Q: What is the target, and where does the binder sit?

A: It is a MarR family winged helix-turn-helix transcriptional regulator from Actinomycetes. A 63-residue minibinder lies across a mostly helical site that mixes hydrophobic patches with charged side chains. All structures here are computed, and each effect reflects a model's assessment of the interface, not a measurement.

Q: Here is the target: MLCRLLQQSFDAFDEAAAARLGVNRTDLRALDVVLGAGPVTAGELTAALRLSPAATTTVIDRLERSGLVARTRDSTNRRRVLVEATTAARAAEREIYRPVGEAGLHALARYDRAQLEAILDFLTTARRLQQEHAERVAAGPLLIP

And the starting binder: GWMILKYLARQAAKEFEKSGGKQSKEKIIIGLIILELVFQFDPDVDDPYLKKMDKEYKKALKQ

Predicted complex (target, then binder):
């Protein structure tokens, strides 16, 4: 229950962020890849988003029109278009996420080392158990014929 | 998915590198907690920088 509510709250925050930027959730996912990885090709972005090349081009077009990414040429040997985040995108990222990020770090700062180790151990254990049992469920027979 | 967590993770990693890896154990563990949340709740994340920093944090914690 608590992990589900936490996931829902993060999803709600991302929805609000997308609305503030005037983009949809797929556009926001693409912008996150570009902000994190730096300049990427359209092909790299297509793979990361698991979209068609045509859908990826549409996403890049929307982000460029919004001033959040820019296309640049890569190399004379291979004519590749690179997509990179603009100064406006980096500023918007700071405005949206910095206040809640600082609050989160403050909330964690009250824990001592032993408490932080326990929190980390819980999260690590939860991920391991979820992965193991996802494998068990995936290997099982179809339950609804 | 969770852009706020990725933002936090990148900020924490930048501060770790800026310090030359000389942070308190508490700060290192906080960095690992944030990374664990990123990896758990965004399984499609393919961020070489964050994966590198996960290894660097774990190395620093063992010292």
């Amino acid at each position: 229950m608590l992990c589900r509510l936490l996931q829902q709250s993060f999803d709600a925050f991302d929805e609000a962020a997308a609305a503030r930027l005037g983009v949809n959730r797929t556009d926001l996912r693409a912008l996150d890849v570009v902000l994190g990885a730096g300049p990427v090709t359209a092909g790299e972005l297509t793979a990361a988003l698991r979209l068609s090349p045509a859908a990826t081009t549409t996403v890049i077009d929307r982000l460029e029109r919004s001033g959040l990414v820019a296309r640049t040429r890569d190399s004379t040997n291979r004519r590749r278009v690179l997509v990179e985040a603009t100064t406006a995108a980096r500023a918007a990222e700071r405005e949206i996420y910095r206040p809640v990020g600082e609050a989160g770090l403050h909330a964690l700062a009250r824990y001592d080392r032993a408490q932080l180790e326990a929190i980390l151990d819980f999260l690590t254990t939860a991920r391991r158990l979820q992965q193991e049992h996802a494998e068990r469920v995936a290997a099982g027979p179809l339950l609804i014929p | 998915g969770w852009m706020i967590l990725k933002y936090l993770a990148r900020q924490a990693a930048k501060e770790f590198e800026k310090s030359g890896g000389k942070q308190s154990k508490e700060k290192i563990i906080i960095g690992l907690i944030i990374l664990e949340l990123v990896f758990q709740f965004d399984p499609d994340v393919d961020d070489p920088y964050l994966k590198k920093m996960d290894k660097e944090y774990k190395k620093a914690l063992k010292q």

Does a binder variant with isoleucine 33 to glycine, aspartate 47 to tyrosine and aspartate 54 to tyrosine outperform the start?

A: Yes, it is predicted to outperform it, and becomes the current lead. Gly33 gives up packing against target Leu116, Ile119 and Leu120, while Tyr47, in a loop, settles against target Gly36 and Tyr54 grazes target Arg127. Removing bulk may let the second helix seat differently, but no substitution can take sole credit.

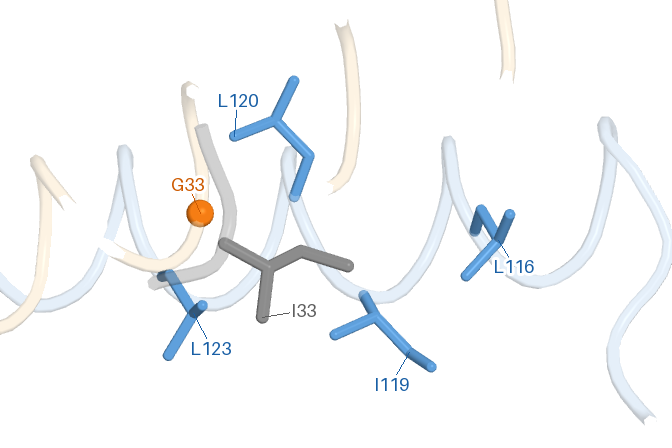
Isoleucine 33 to glycine near target Leu116, Leu120 and Leu123, with the old side chain gray, the new orange and target residues blue. Only one of the repeated predictions is pictured each time, with dashes for its possible hydrogen bonds; some don't hold up in repeat predictions, and the text doesn't count them.

Q: Tell me if tyrosine 7 to tryptophan, glutamine 40 to leucine and tyrosine 47 to aspartate compromise binding.

A: No, predicted binding is about the same, so the lead stays. Trp7 hydrogen-bonds to target Glu93 but leaves Arg94, Leu40 reaches target Gln130, and Asp47 loses target Gly36. Gains and losses may cancel.

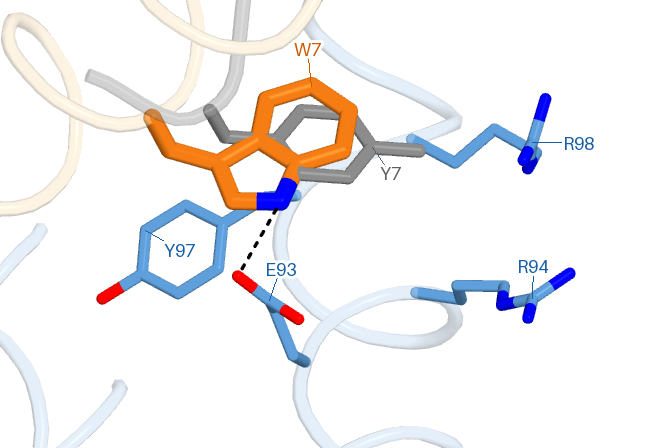
Tyrosine 7 to tryptophan beside target Glu93, Tyr97 and Arg98.

Q: Any binding penalty from isoleucine 29 to serine?

A: Yes, a large predicted penalty. Ile29, on the second helix, rests against target Leu116, Glu117 and Leu120. The variant cannot be placed reliably, so its contacts are unknown, but small, polar serine probably covers those leucines poorly.

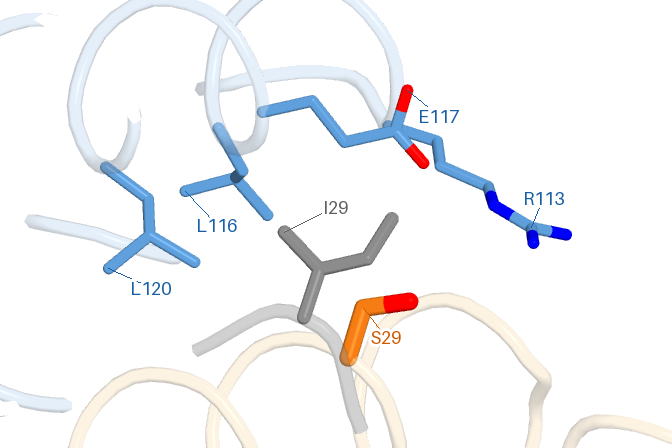
Isoleucine 29 to serine with target Leu116, Glu117 and Leu120.

Q: What happens if we go with isoleucine 4 to methionine and tyrosine 7 to arginine?

A: Predicted binding gets weaker. On the first helix, Met4 keeps target Tyr97 and Val100 and adds Phe10. Arg7 forms a salt bridge with target Glu93, but stops packing against target Arg94 and Arg98 and brings positive charge near the latter. That repulsion may contribute.

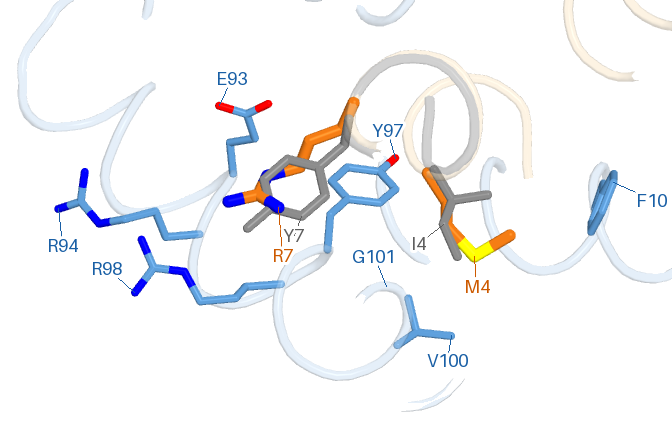
Isoleucine 4 to methionine and tyrosine 7 to arginine around target Tyr97 and Arg98.

Q: Tag the variant with tryptophan 2 to leucine and phenylalanine 39 to glutamate: better, worse or tie.

A: Worse, and by a wide predicted margin. Leu2 trades contacts with target Gln7, Phe10 and Asp11 for a backbone hydrogen bond to Asp14. Glu39 still touches target Arg127, but forms no salt bridge to compensate for the missing ring. Either substitution could be responsible.

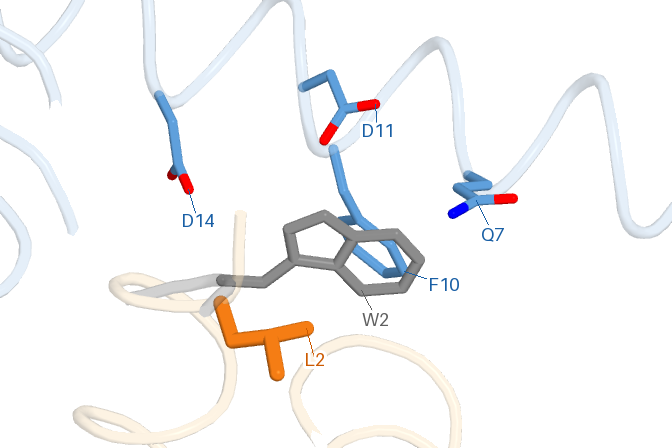
Tryptophan 2 to leucine near target Gln7, Phe10 and Asp14.

Q: For lysine 25 to leucine, phenylalanine 39 to methionine and phenylalanine 41 to leucine, which way does binding move?

A: Sharply downward, in the prediction. Leu25 and Met39 keep their respective target partners, Arg113 and Arg127, while Leu41 loses a faint contact with target Gln7. Elsewhere, a hydrogen bond to target Thr124 and a salt bridge to target Arg50 disappear, suggesting a wider disturbance.

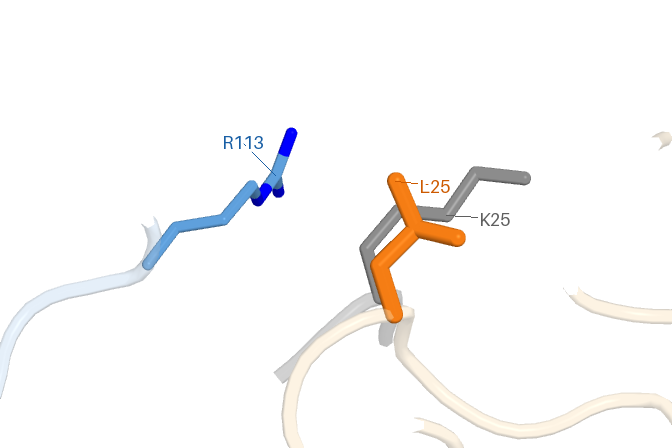
Lysine 25 to leucine beside target Arg113.

Q: Does the variant with tyrosine 7 to tryptophan and glutamate 26 to aspartate outperform the current lead?

A: No, it is predicted to underperform badly, with no dependable binding arrangement. In the lead, Glu26 lies against target Leu116 and pairs with target Arg113. Since Trp7 appears in an earlier tie, suspicion falls on aspartate's shorter reach, though it is not tested alone.

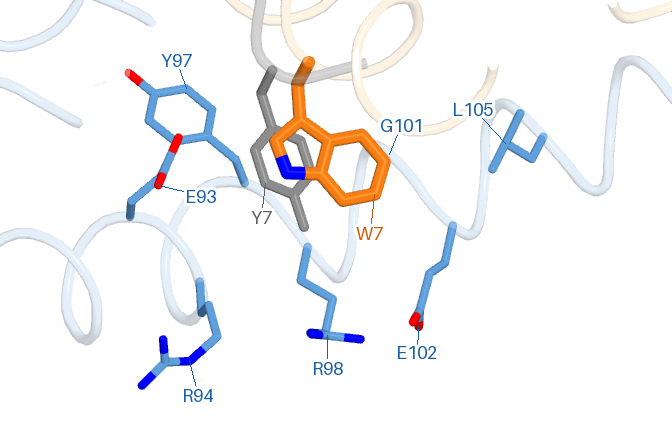
Tyrosine 7 to tryptophan with target Glu93, Tyr97 and Arg98.

Q: Tell me if tryptophan 2 to glycine, tyrosine 7 to tryptophan and glutamine 40 to leucine compromise binding.

A: No, modelled binding is intact, and the lead stays. Gly2 makes a backbone hydrogen bond to target Asp14, while binder Phe41 takes up target Gln7 and Phe10. Trp7 again bonds to target Glu93, and Leu40 reaches target Gln130. Binder Trp2 looks dispensable, which casts suspicion on Glu39 in the earlier Leu2 variant.

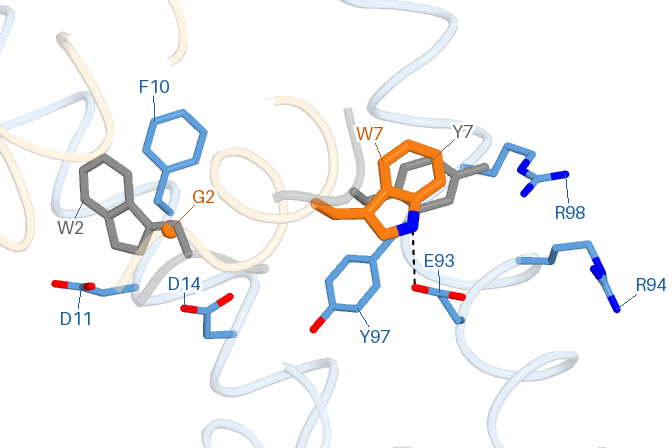
Tryptophan 2 to glycine and tyrosine 7 to tryptophan near target Phe10, Asp14 and Tyr97.

Q: Any penalty from leucine 8 to methionine with glutamine 40 to leucine?

A: None; it's a predicted bonus, and this becomes the current lead. Met8 keeps target Gly101 and extends to Leu105, plausibly helped by its longer, flexible chain. Leu40 touches target Gln130 as well as Arg127, and binder Tyr54 gains a hydrogen bond to that arginine. Both substitutions may contribute.

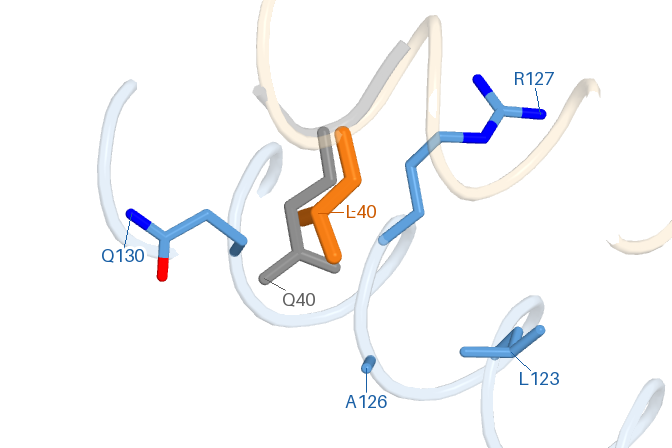
Glutamine 40 to leucine beside target Arg127 and Gln130.

Q: What happens with methionine 3 to tyrosine and isoleucine 30 to lysine?

A: Computed binding gets much weaker. Tyr3 keeps methionine's packing partners, target Leu28, Asp32 and Tyr97, and hydrogen-bonds to the backbone of target Arg29 instead of to Asp14. Lys30 occupies isoleucine's place against target Leu108 and Leu116, where burying a charge is probably costly.

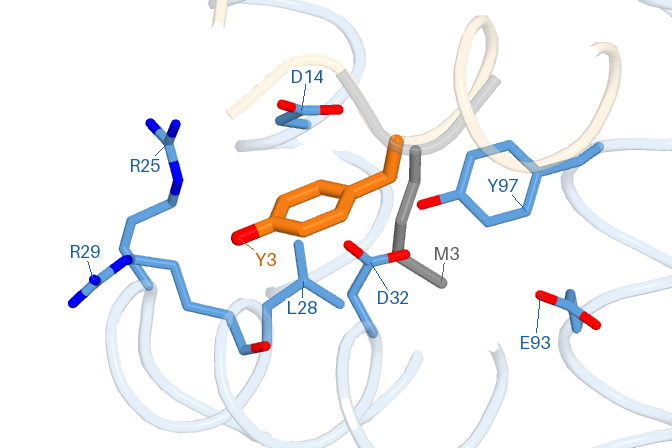
Methionine 3 to tyrosine among target Leu28, Arg29, Asp32 and Tyr97.

Q: Better, worse or tie for isoleucine 4 to leucine with isoleucine 30 to tryptophan?

A: Worse, as modelled. Leu4 holds target Tyr97 and Val100 but loses Phe10. Trp30 adds target Leu105 to Leu108 and Leu116. Both replacements are hydrophobic, so shape seems to matter at one or both positions.

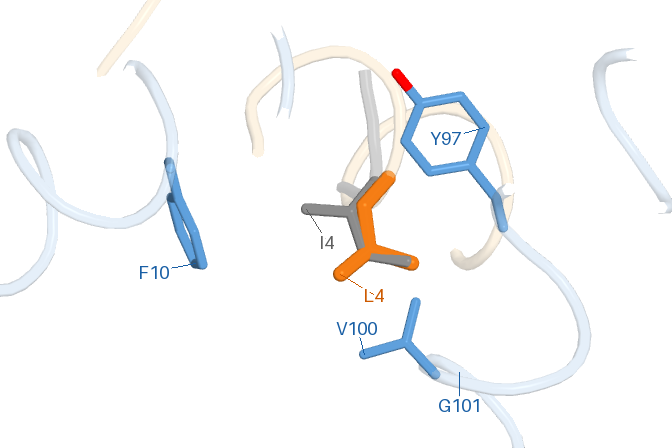
Isoleucine 4 to leucine near target Phe10, Tyr97 and Val100.

Q: Indicate the direction of any change for lysine 6 to leucine, glutamate 26 to phenylalanine and glutamate 36 to glutamine.

A: Downward: predicted binding deteriorates greatly. Leu6 loses the salt bridge to target Asp32, and Gln36 reduces the one with target Arg127 to a hydrogen bond. Phe26 keeps target Arg113 and Leu116 and adds Asp112. Extra packing apparently cannot replace the charge pairs.

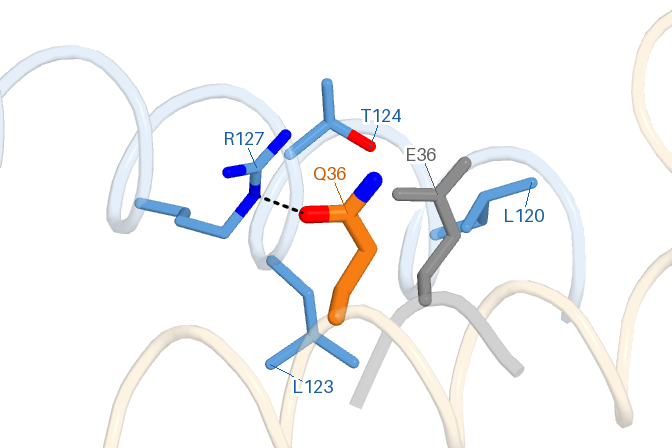
Glutamate 36 to glutamine beside target Leu123, Thr124 and Arg127.

Q: Does methionine 3 to tyrosine with isoleucine 29 to methionine outperform the current lead?

A: No, it is expected to underperform. Tyr3 retains the packing but loses the backbone hydrogen bond to target Asp14. Met29 keeps isoleucine's partners and adds target Arg113. The lost bond or methionine's greater flexibility could account for the drop.

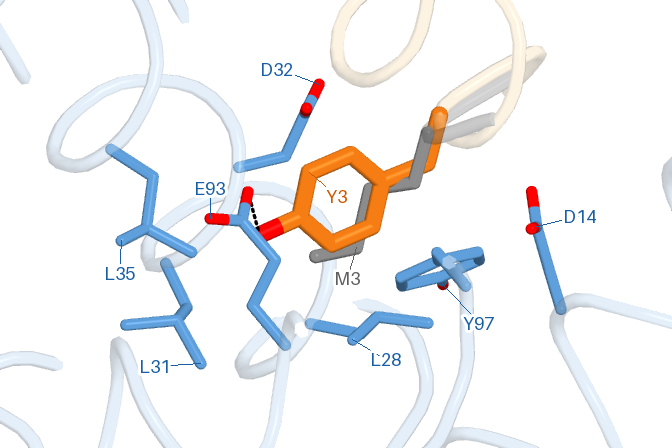
Methionine 3 to tyrosine near target Asp14, Leu28 and Asp32.

Q: Tell me if lysine 25 to tyrosine, glutamate 26 to tyrosine and tyrosine 54 to glutamate compromise binding.

A: Yes, predicted binding is severely compromised. Tyr25 hydrogen-bonds to target Glu117, Tyr26 bonds to the backbone of target Arg113, and Glu54 turns a hydrogen bond with target Arg127 into a salt bridge. Those gains do not explain the result, although binder Ile29 loses target Glu117 and binder Glu36 loses its bond to target Thr124.

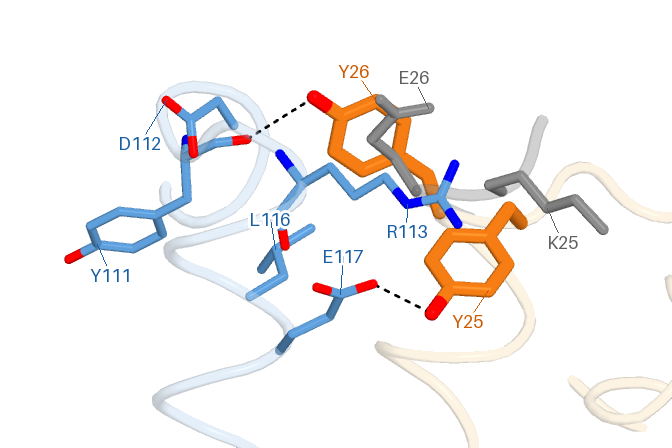
Lysine 25 and glutamate 26 to tyrosines beside target Arg113, Leu116 and Glu117.

Q: Any binding penalty from tryptophan 2 to proline?

A: None; the prediction is a bonus, making this the current lead. Pro2 keeps target Phe10 while dropping Gln7 and the hydrogen bond to Asp11. Binder Phe41 now also reaches target Phe10. Compact, rigid proline may steady the entry to the first helix and leave room for that ring.

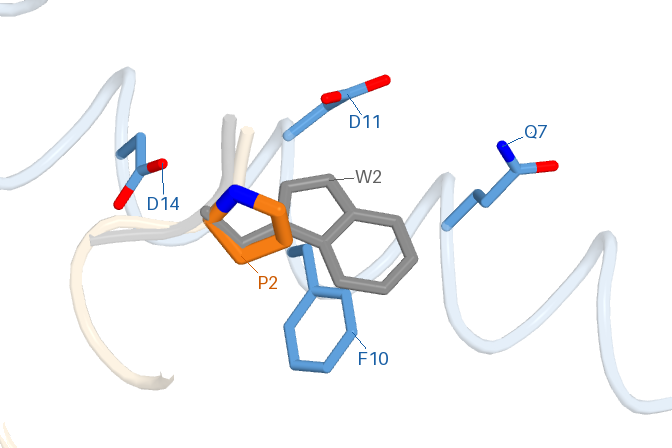
Tryptophan 2 to proline near target Gln7, Phe10 and Asp11.

Q: What happens if we go with isoleucine 29 to tyrosine and valine 45 to tyrosine?

A: Modelled binding gets weaker. Tyr29 adds target Arg113 to the existing contacts, while Tyr45, in the loop, keeps target Val33 but loses Ala48. Large rings may fit these spots less neatly than compact, branched side chains.

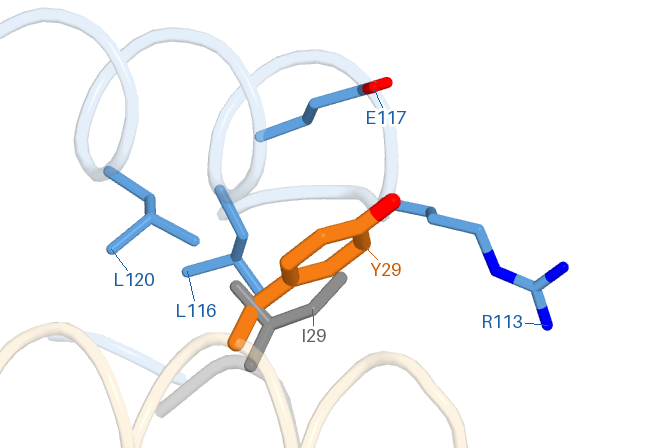
Isoleucine 29 to tyrosine among target Arg113, Leu116 and Leu120.

Q: Tag proline 2 to phenylalanine, isoleucine 4 to phenylalanine and lysine 25 to glutamine together: better, worse or tie.

A: Worse, by prediction. Phe2 adds target Gln7, Asp11 and a backbone bond to Asp14, Phe4 adds target Gly101, and Gln25 stays on target Arg113. Binder Asp44 loses its salt bridge to target Arg50. Giving up proline or crowding target Phe10 may outweigh the added contacts.

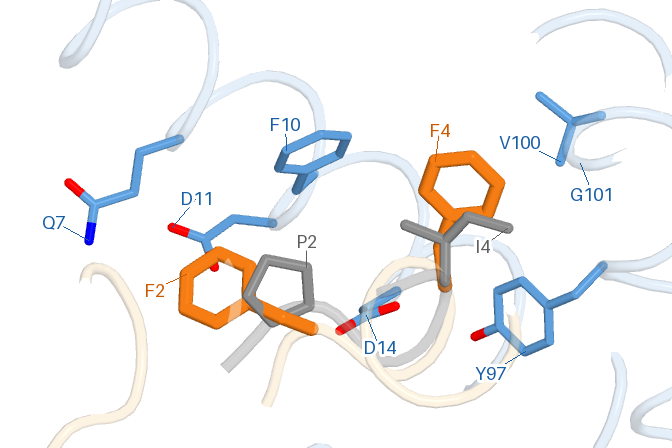
Proline 2 and isoleucine 4 to phenylalanines around target Phe10, Tyr97 and Val100.

Q: For aspartate 44 to tryptophan, which way does binding move?

A: Neither way appreciably, in the prediction, so the lead stays. Trp44 lies against target Arg50 without aspartate's salt bridge. Either that bridge contributes little or the ring's packing compensates.

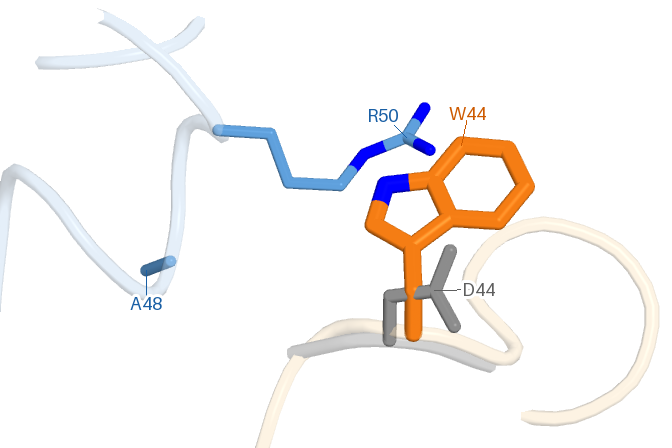
Aspartate 44 to tryptophan beside target Ala48 and Arg50.

Q: Does the variant with leucine 5 to valine, arginine 10 to threonine and leucine 40 to phenylalanine outperform the current lead?

A: No, it is predicted to underperform. Val5 keeps target Phe10 and Phe40 adds target Ala126, but short Thr10 loses arginine's contacts with target Leu35 and Gly36 and its salt bridge to Glu93. That lost reach is a plausible cause, though binder Tyr54 also loses its bond to target Arg127.

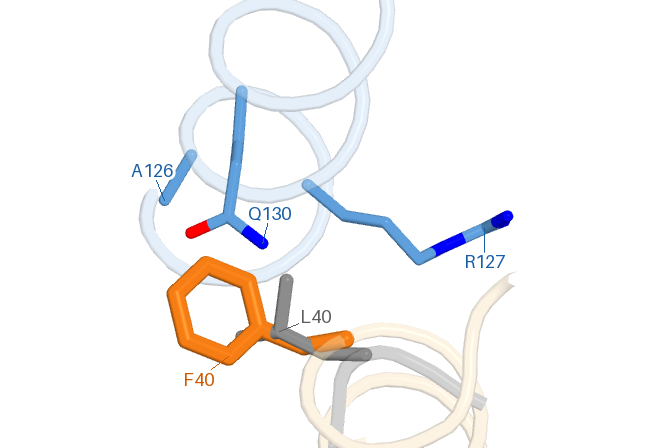
Leucine 40 to phenylalanine near target Ala126, Arg127 and Gln130.

Q: Which design ranks best overall?

A: The lead carrying Pro2, Met8, Gly33, Leu40, Tyr47 and Tyr54, predicted to bind far better than the start and with a confidently modelled interface: GPMILKYMARQAAKEFEKSGGKQSKEKIIIGLGILELVFLFDPDVDYPYLKKMYKEYKKALKQ

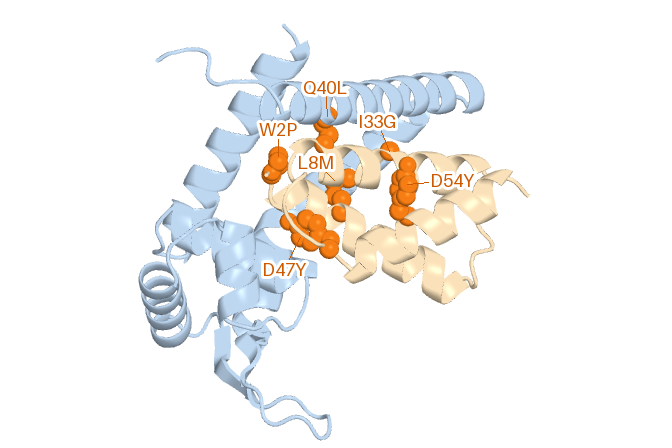
The final complex, target pale blue and binder pale orange, with side chains that differ from the start as orange spheres.

Q: What does this target want from a binder?

A: The predictions favor moderately sized hydrophobic side chains along two helices. On the first, Met3, Ile4 and Met8 cover target Leu28, Phe10, Val100 and Leu105, with aromatic Tyr7 against target Tyr97. On the second, Ile29 and Ile30 meet target Leu108, Leu116 and Leu120. The clearest evidence, from single substitutions, supports isoleucine over serine at 29 and proline over tryptophan at 2.

Around that core, they favor long, complementary charged side chains: binder Lys6, Arg10 and Glu36 opposite target Asp32, Glu93 and Arg127. They also favor keeping binder Glu26 and Phe39, while position 44 is more tolerant. They disfavor polar residues at 29 or 30, bulkier ones there or at 3, and positive charge at 7. Most of these preferences are inferred from combined substitutions, and added contacts alone often fail to improve predicted binding.